# A helical minibinder on the strands of a Salmonella protein

The target was a Salmonella enterica protein annotated as a nucleoside transporter, possibly a single domain of it. The site lay mostly on its β-strands, with an adjoining loop, and mixed small hydrophobic side chains with polar and charged ones.

Target sequence: MKDGIYTVAFESSLQSVGEGIAVVSGGRVHGGDIAFTCQGRLTPPWLELEVCPYRNDIPSTLGIEGNYTLEMRYREEREGEYHFSGYVRGYPARRLDAHAVFLTPLLE

Starting binder, 80 residues: MVTREDLEDMIEFVARYSRDDPEMREIVEAMREDMDGFLFKLYYRKFVEVKESGDEREARAFVRRVVRWYRLRLRNRRAQ

Modelled complex:
Amino acid sequence: MKDGIYTVAFESSLQSVGEGIAVVSGGRVHGGDIAFTCQGRLTPPWLELEVCPYRNDIPSTLGIEGNYTLEMRYREEREGEYHFSGYVRGYPARRLDAHAVFLTPLLE
Amino acid sequence: MVTREDLEDMIEFVARYSRDDPEMREIVEAMREDMDGFLFKLYYRKFVEVKESGDEREARAFVRRVVRWYRLRLRNRRAQ
């Protein structure tokens, strides 16, 4: 997965939908949206992503209070477009799917 | 159950709201190619909400968002 800024659309098994931004740099992912931050490590084809909600007035995407870890697998569907699919560690029925599209390279 | 005809309704809706876009034909083709895809189905569920609301501002914002996704796909193809 090349270094860059990605736009992301995601949907949970609870049918919560969102959009966010992710930065990929040197095998690490940093991102979030209006309700959470997330940070993780790519070990192809796997992503381990820690999600940290920071808003109490916005419903949880996965119905989990507090921080949680997503264990995800990803594939490139076409150049610069990726699909991620996975679940919450410890709660395998709580699933998330995401579509990420490359927007721009990082500054040097 | 969502039918193929239901999915075509979203494409027609986007096409009507974006008729002045010079890339509209290519965007419509990209949407049609993605009818079985995650991205298309995610936005189809939002389309149902927008259609039920009847809010013109929401409809235009929805269309701009969908068009943005498929325009990004077109541009990424060209950059290969």

The binder faced the site with helices 3 and 4. Every structure, and every verdict on whether binding rose, fell or held, came from computation rather than measurement. Each round mutated the best design so far, called the parent. Residues below belong to the binder unless marked as the target's.

## The face formed by helices 3 and 4

In round 1, E49->R left predicted binding about the same. Neither side chain made a steady contact with the target from this spot on helix 3. Hydrogen bonds appeared elsewhere, from R68 to target T7 and from R75 to the backbone of target L103, but the parent was kept.

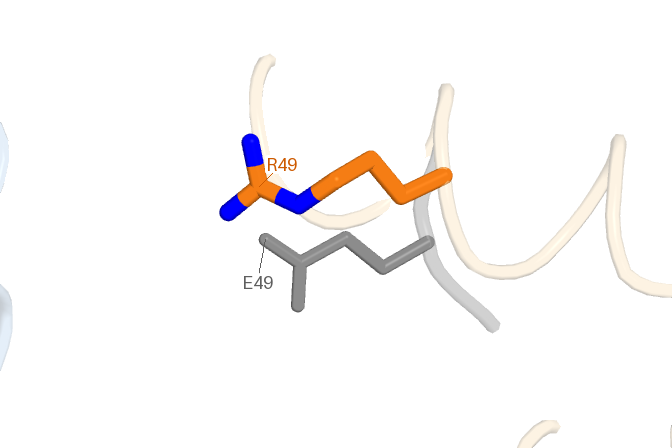
E49->R, with the old side chain gray and the new one orange; target residues, blue in close-ups, are too distant to appear here. Each close-up shows one of several predicted models, with close polar atoms joined by dashes; the text counts only contacts that most of the models share.

Round 2 combined A30->V, L42->M, Y43->F and W69->M, and came out behind in the prediction. Lacking the tyrosine hydroxyl, F43 lost the hydrogen bond to target E19. M69 covered only target T7 and V101, less than the tryptophan had, while M42 moved from target V17 to A9, F10 and E11. Position 30 lay outside the interface. Either loss could have contributed, and the set was dropped.

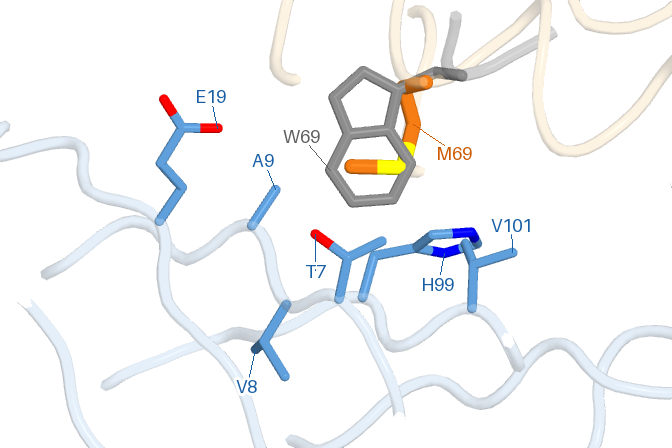
W69->M beside target T7, A9, H99 and V101.

R16->E, I27->V, L72->A and R73->K, made together in round 3, were predicted to bind better and gave a new parent. Positions 16 and 27 had no steady target contact. On helix 4, A72 only grazed target V101 and L103, where leucine had packed. K73 kept the salt bridge to target E81, left the like-charged target R78 and hydrogen-bonded to target H99. N76 also reached the backbone of target E79. Relief of charge repulsion may have helped, though no mutation was tested alone.

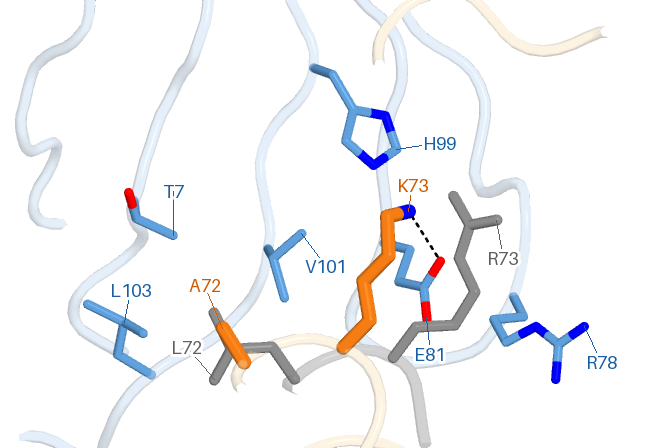
R73->K and L72->A near target R78, E81, H99, V101 and L103.

Round 4 tried F38->K, which was expected to reduce affinity sharply. The phenylalanine on helix 3 had rested on target F10, E11, H83, D97, A98 and H99. With lysine, no reliable binding arrangement emerged, and the mutation was discarded. A long, charged chain was presumably hard to accommodate there.

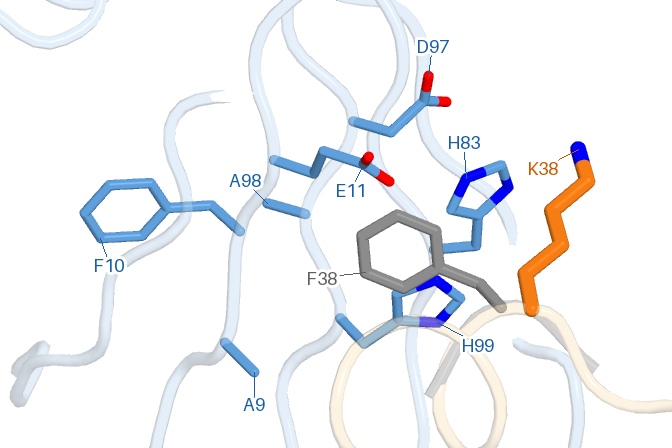
F38->K with target F10, E11, H83, D97 and H99.

Round 5 brought F38->S, L42->I and W69->Q, and the trio came out ahead in the prediction. S38 hydrogen-bonded to target E77 and H99 and lay against target H83. I42 took over much of the former phenylalanine's patch, covering target E11, D97, A98 and H99. Q69 traded the tryptophan's broad packing for a hydrogen bond to target T7 and contact with target A9. An aromatic at 38 thus seemed dispensable, at least when a neighbor filled in. All three were carried forward.

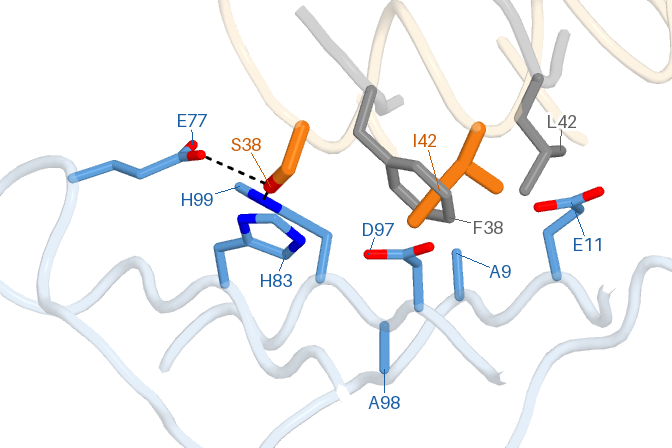
F38->S and L42->I among target E11, E77, H83, D97, A98 and H99.

## Helix 4 and its neighbors

The round 6 mutations, D36->E, R65->M and R75->L, were predicted to destabilize the complex. R65 had formed a salt bridge with target E19 and a hydrogen bond to the backbone of target V17, whereas methionine could only pack there. L75 gave up the bond to the backbone of target L103, and loop position 36 stayed out of contact. New links to target E19 from R68 and Q69 apparently did not compensate, so the parent stood.

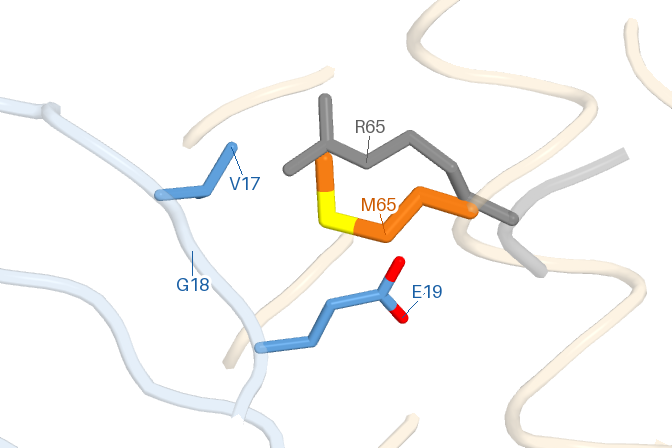
R65->M against target V17, G18 and E19.

With K73->Y alone, round 7 fell far behind in the prediction and was set aside. Tyrosine hydrogen-bonded to target R78 but could not replace the salt bridge to target E81, and it no longer packed on target V101. R77 lost its own bridge to target E81 too. That carboxylate seemed to need a positive partner.

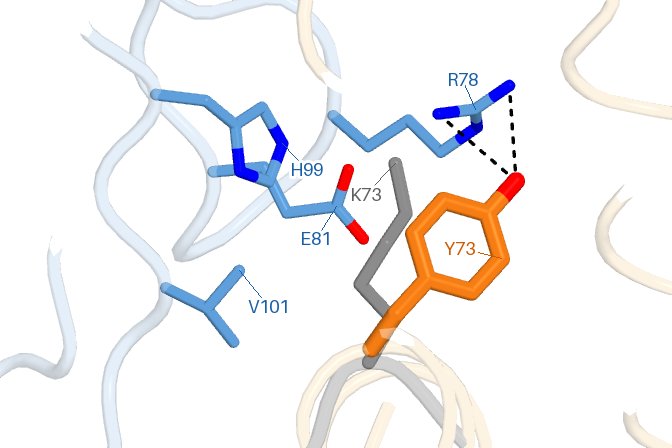
K73->Y with target R78, E81, H99 and V101.

A72->I, in round 8, was predicted to bind much worse and was not kept. Isoleucine packed on target T7 and V101, which alanine had merely brushed, but Q69 lost its hydrogen bond to target T7. The added bulk may have crowded that pairing, and β-branched side chains also suit helices less well than alanine does.

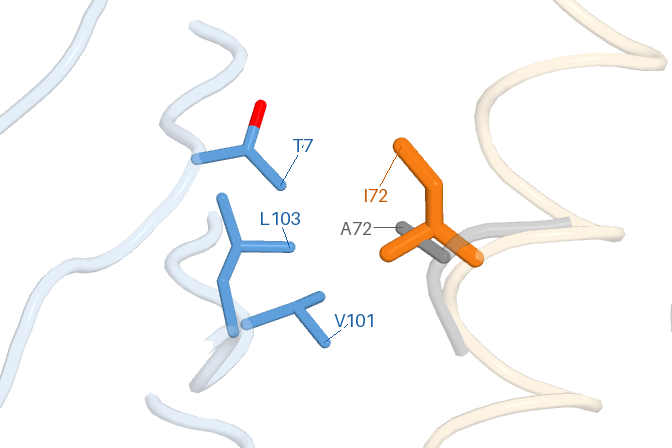
A72->I facing target T7, V101 and L103.

## The middle of the sheet

Round 9 joined S38->T, R45->S and Q69->V, and was expected to reduce affinity greatly. The binder shifted on the target. T38 lacked the serine's hydrogen bonds, S45 lost the arginine's salt bridges to target E11 and D97, and V69 packed on target T7 without bonding to it. With polar anchors gone on both helices, the blame could not be divided, and the parent remained.

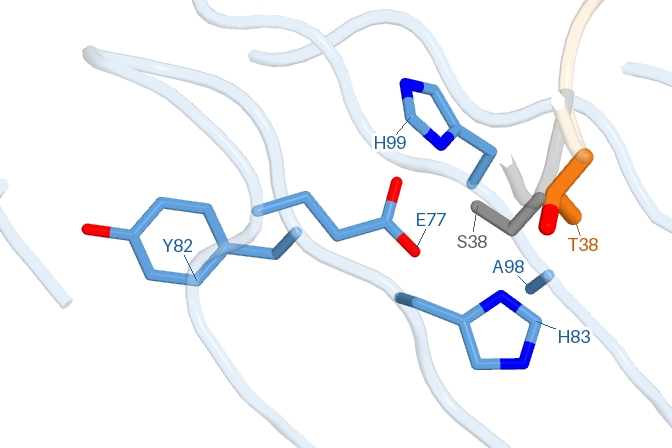
S38->T near target E77, H83 and H99.

In round 10, R45->H, E49->Y, Q69->L and Q80->M came out far behind in the prediction and were dropped. H45 offered target E11 a hydrogen bond in place of a salt bridge, and Y49 found no partner. L69 lay on target V101 without the bond to target T7, M80 let go of target E79, and S38 parted from target E77. Greasier side chains appeared to be poor substitutes for these polar links.

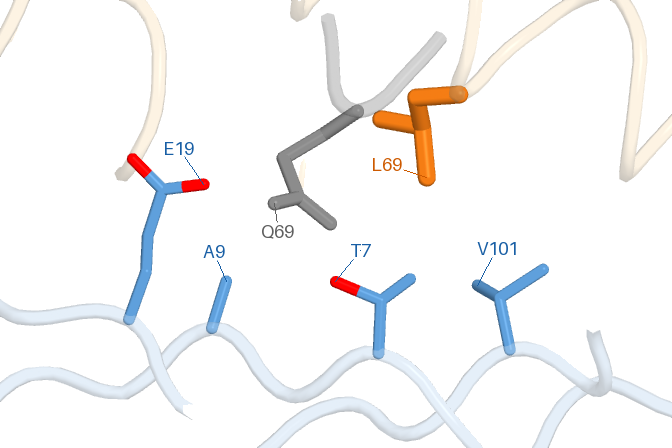
Q69->L with target T7, A9, E19 and V101.

A large destabilization was predicted for round 11, which made I42->K, Y43->I, K46->D and Q69->Y. The binder settled differently, with K42 leaving target D97, A98 and H99 and bonding to the backbone of target S12. I43 lost the hydrogen bond to target E19, and Y69 the one to target T7. D46 exchanged packing on target V17 for a bond to target S16, probably a small return for the disrupted center. None was retained.

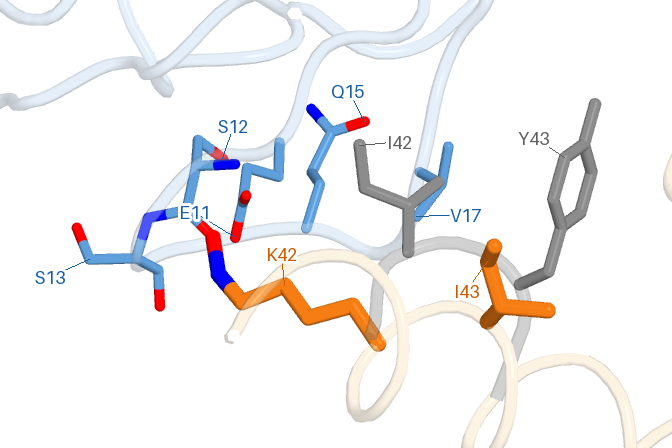
I42->K and Y43->I near target E11, S12 and V17, with the old binder overlaid on the new pose.

## Along helix 3

Round 12 returned to E49->R, now expected to enhance affinity, and the variant became the parent. Glutamate had scarcely reached target Q15, but the longer arginine hydrogen-bonded to both its side chain and its backbone. I42 also gained contact with target A9. The same mutation had been neutral in round 1, so the intervening changes had probably brought target Q15 within reach.

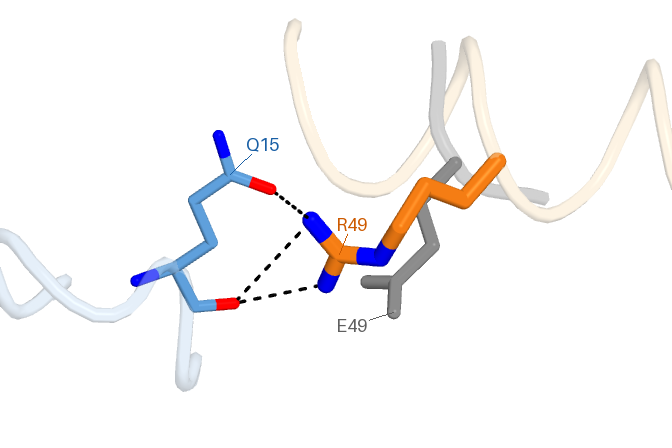
E49->R beside target Q15.

L39->R, R49->S and N76->A were predicted to bind far worse in round 13 and went no further. R39 added hydrogen bonds to target H99 and the backbone of target T7, but S38 and I42 both lost hold of target H99, perhaps displaced by the arginine. S49 no longer reached target Q15, and A76 could not bond to the backbone of target E79.

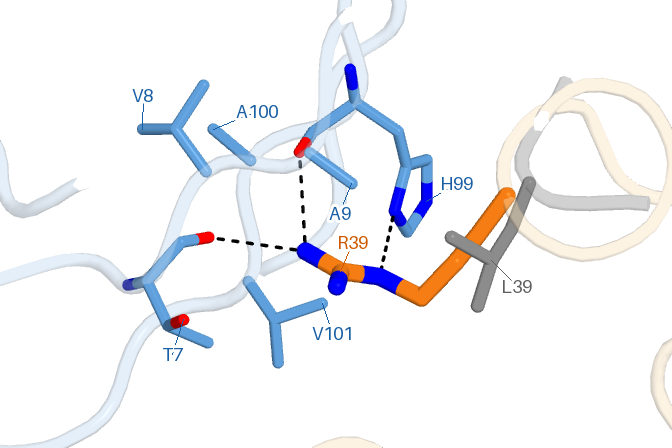
L39->R among target T7, A9, H99 and V101.

Round 14, with L39->I, R49->L, R77->I and Q80->H, came out behind in the prediction, leaving the parent in place. I39 still packed on target H99, although S38 and I42 lost their contacts with it. L49 forfeited the bonds to target Q15. I77 shed the repulsion from target R78 but also the salt bridge to target E81, and H80 switched its hydrogen bond from target E79 to K2. The lost polar pairings plausibly outweighed the gains.

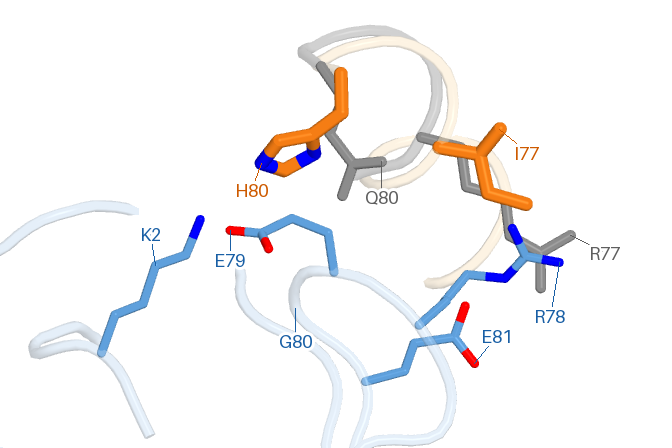
Q80->H and R77->I near target K2, R78, E79 and E81.

Round 15 introduced K41->N, Q69->T and Q80->H, which were expected to cut affinity steeply and were rejected. Position 41 lost only a glancing contact with target E11. Threonine at 69, though polar, packed on target T7 and V101 without the glutamine's hydrogen bond, suggesting that length mattered too. H80 lost the bond to the backbone of target E79, the binder moved, and S38 left target E77 and H83.

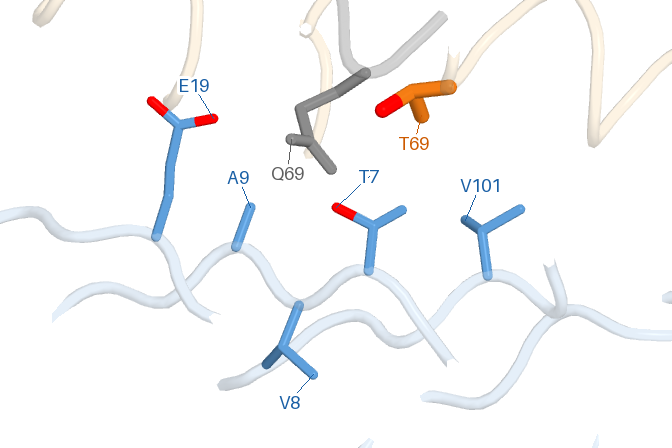
Q69->T with target T7, A9 and V101.

The single mutation of round 16, L39->S, was predicted to destabilize the complex severely and was not adopted. Leucine had simply packed on target H99. Serine hydrogen-bonded to target E77, H83 and H99, but the binder shifted and S38 lost its bonds to target E77 and H99. The new serine seemed to take over its neighbor's partners at the expense of the overall fit.

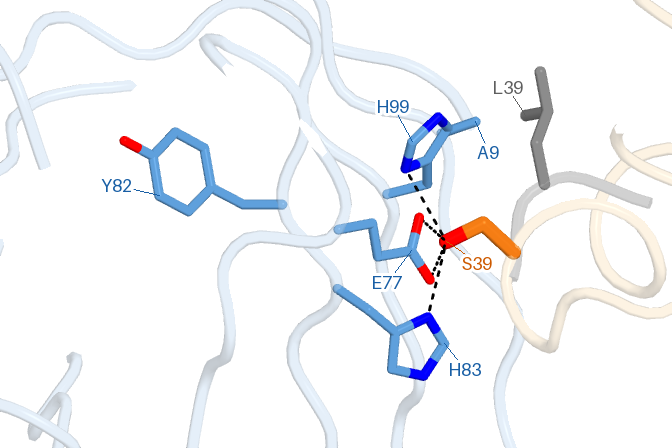
L39->S near target E77, H83 and H99.

## The charged rim

Y43->H, R45->S, R65->L and K73->Y put round 17 far behind in the prediction, and the parent was unchanged. No dependable pose was found, so the new contacts were unknown. The replaced residues had supplied the hydrogen bond to target E19 and salt bridges to target E11, E19 and E81. K73->Y had already been costly by itself.

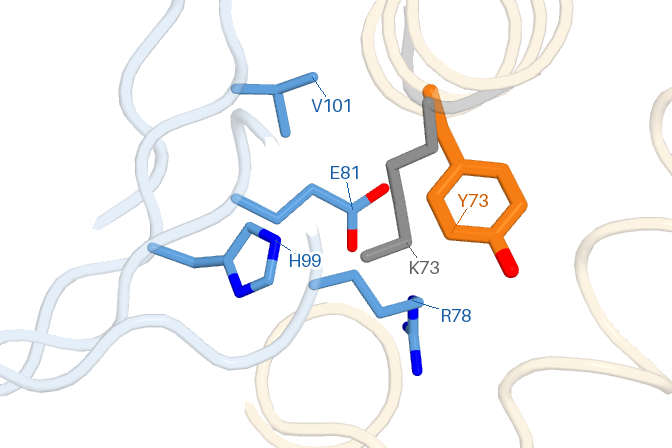
K73->Y shown with target R78, E81, H99 and V101.

Round 18 tested L39->I, R45->K, Q69->N and R77->E, a set predicted to bind much worse and likewise discarded. Again the binder could not be placed with confidence. Three changes looked conservative but altered shape or reach at residues touching target H99, E11 and T7. The other put a negative charge where arginine had paired with target E81. Their separate effects could not be resolved.

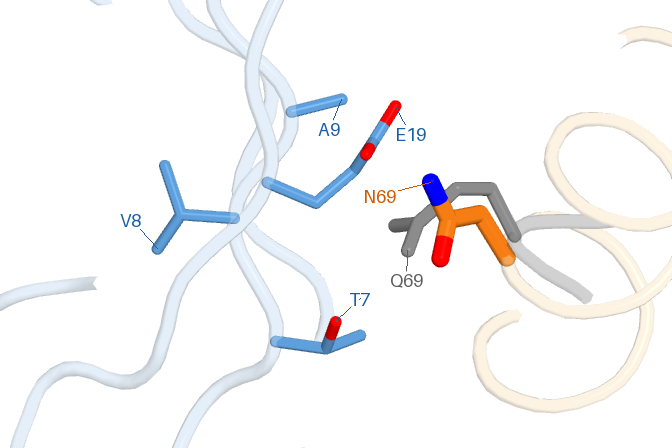
Q69->N near target T7, A9 and E19, with the variant overlaid on the parent's pose.

## The interface as a whole

The best design came from round 12 and carried R16->E, I27->V, F38->S, L42->I, E49->R, W69->Q, L72->A and R73->K. It was predicted to bind far better than the starting binder, with a confidently modelled interface.

Final binder: MVTREDLEDMIEFVAEYSRDDPEMREVVEAMREDMDGSLFKIYYRKFVRVKESGDEREARAFVRRVVRQYRAKLRNRRAQ

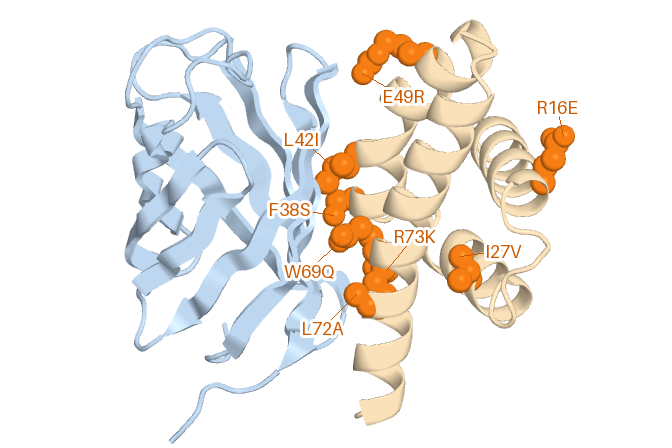
The final complex, with the target pale blue, the binder pale orange and side chains that differ from the start as orange spheres.

The predictions favored a compact hydrophobic center held in place by polar contacts. On helix 3, that meant leucine at 39 against target H99, isoleucine at 42 across target A9 to E11 and D97 to H99, and a small serine at 38 bonding to target E77 and H99. Y43 both packed on the strands and bonded to target E19. On helix 4, they favored glutamine at 69 reaching target T7, with a small alanine at 72.

Around the rim, the preferred design set positive side chains against the target's carboxylates: R45 with target E11, R65 with target E19, and K73 and R77 with target E81. R49 bonded to target Q15, while R75, N76 and Q80 held the target's backbone.

The clearest changes to avoid, each predicted to be costly alone, were lysine at 38, serine at 39, isoleucine at 72 and tyrosine at 73. Preferences drawn from combined mutations were less certain, but in the predictions, added packing or new hydrogen bonds repeatedly failed to pay when they displaced the existing polar anchors.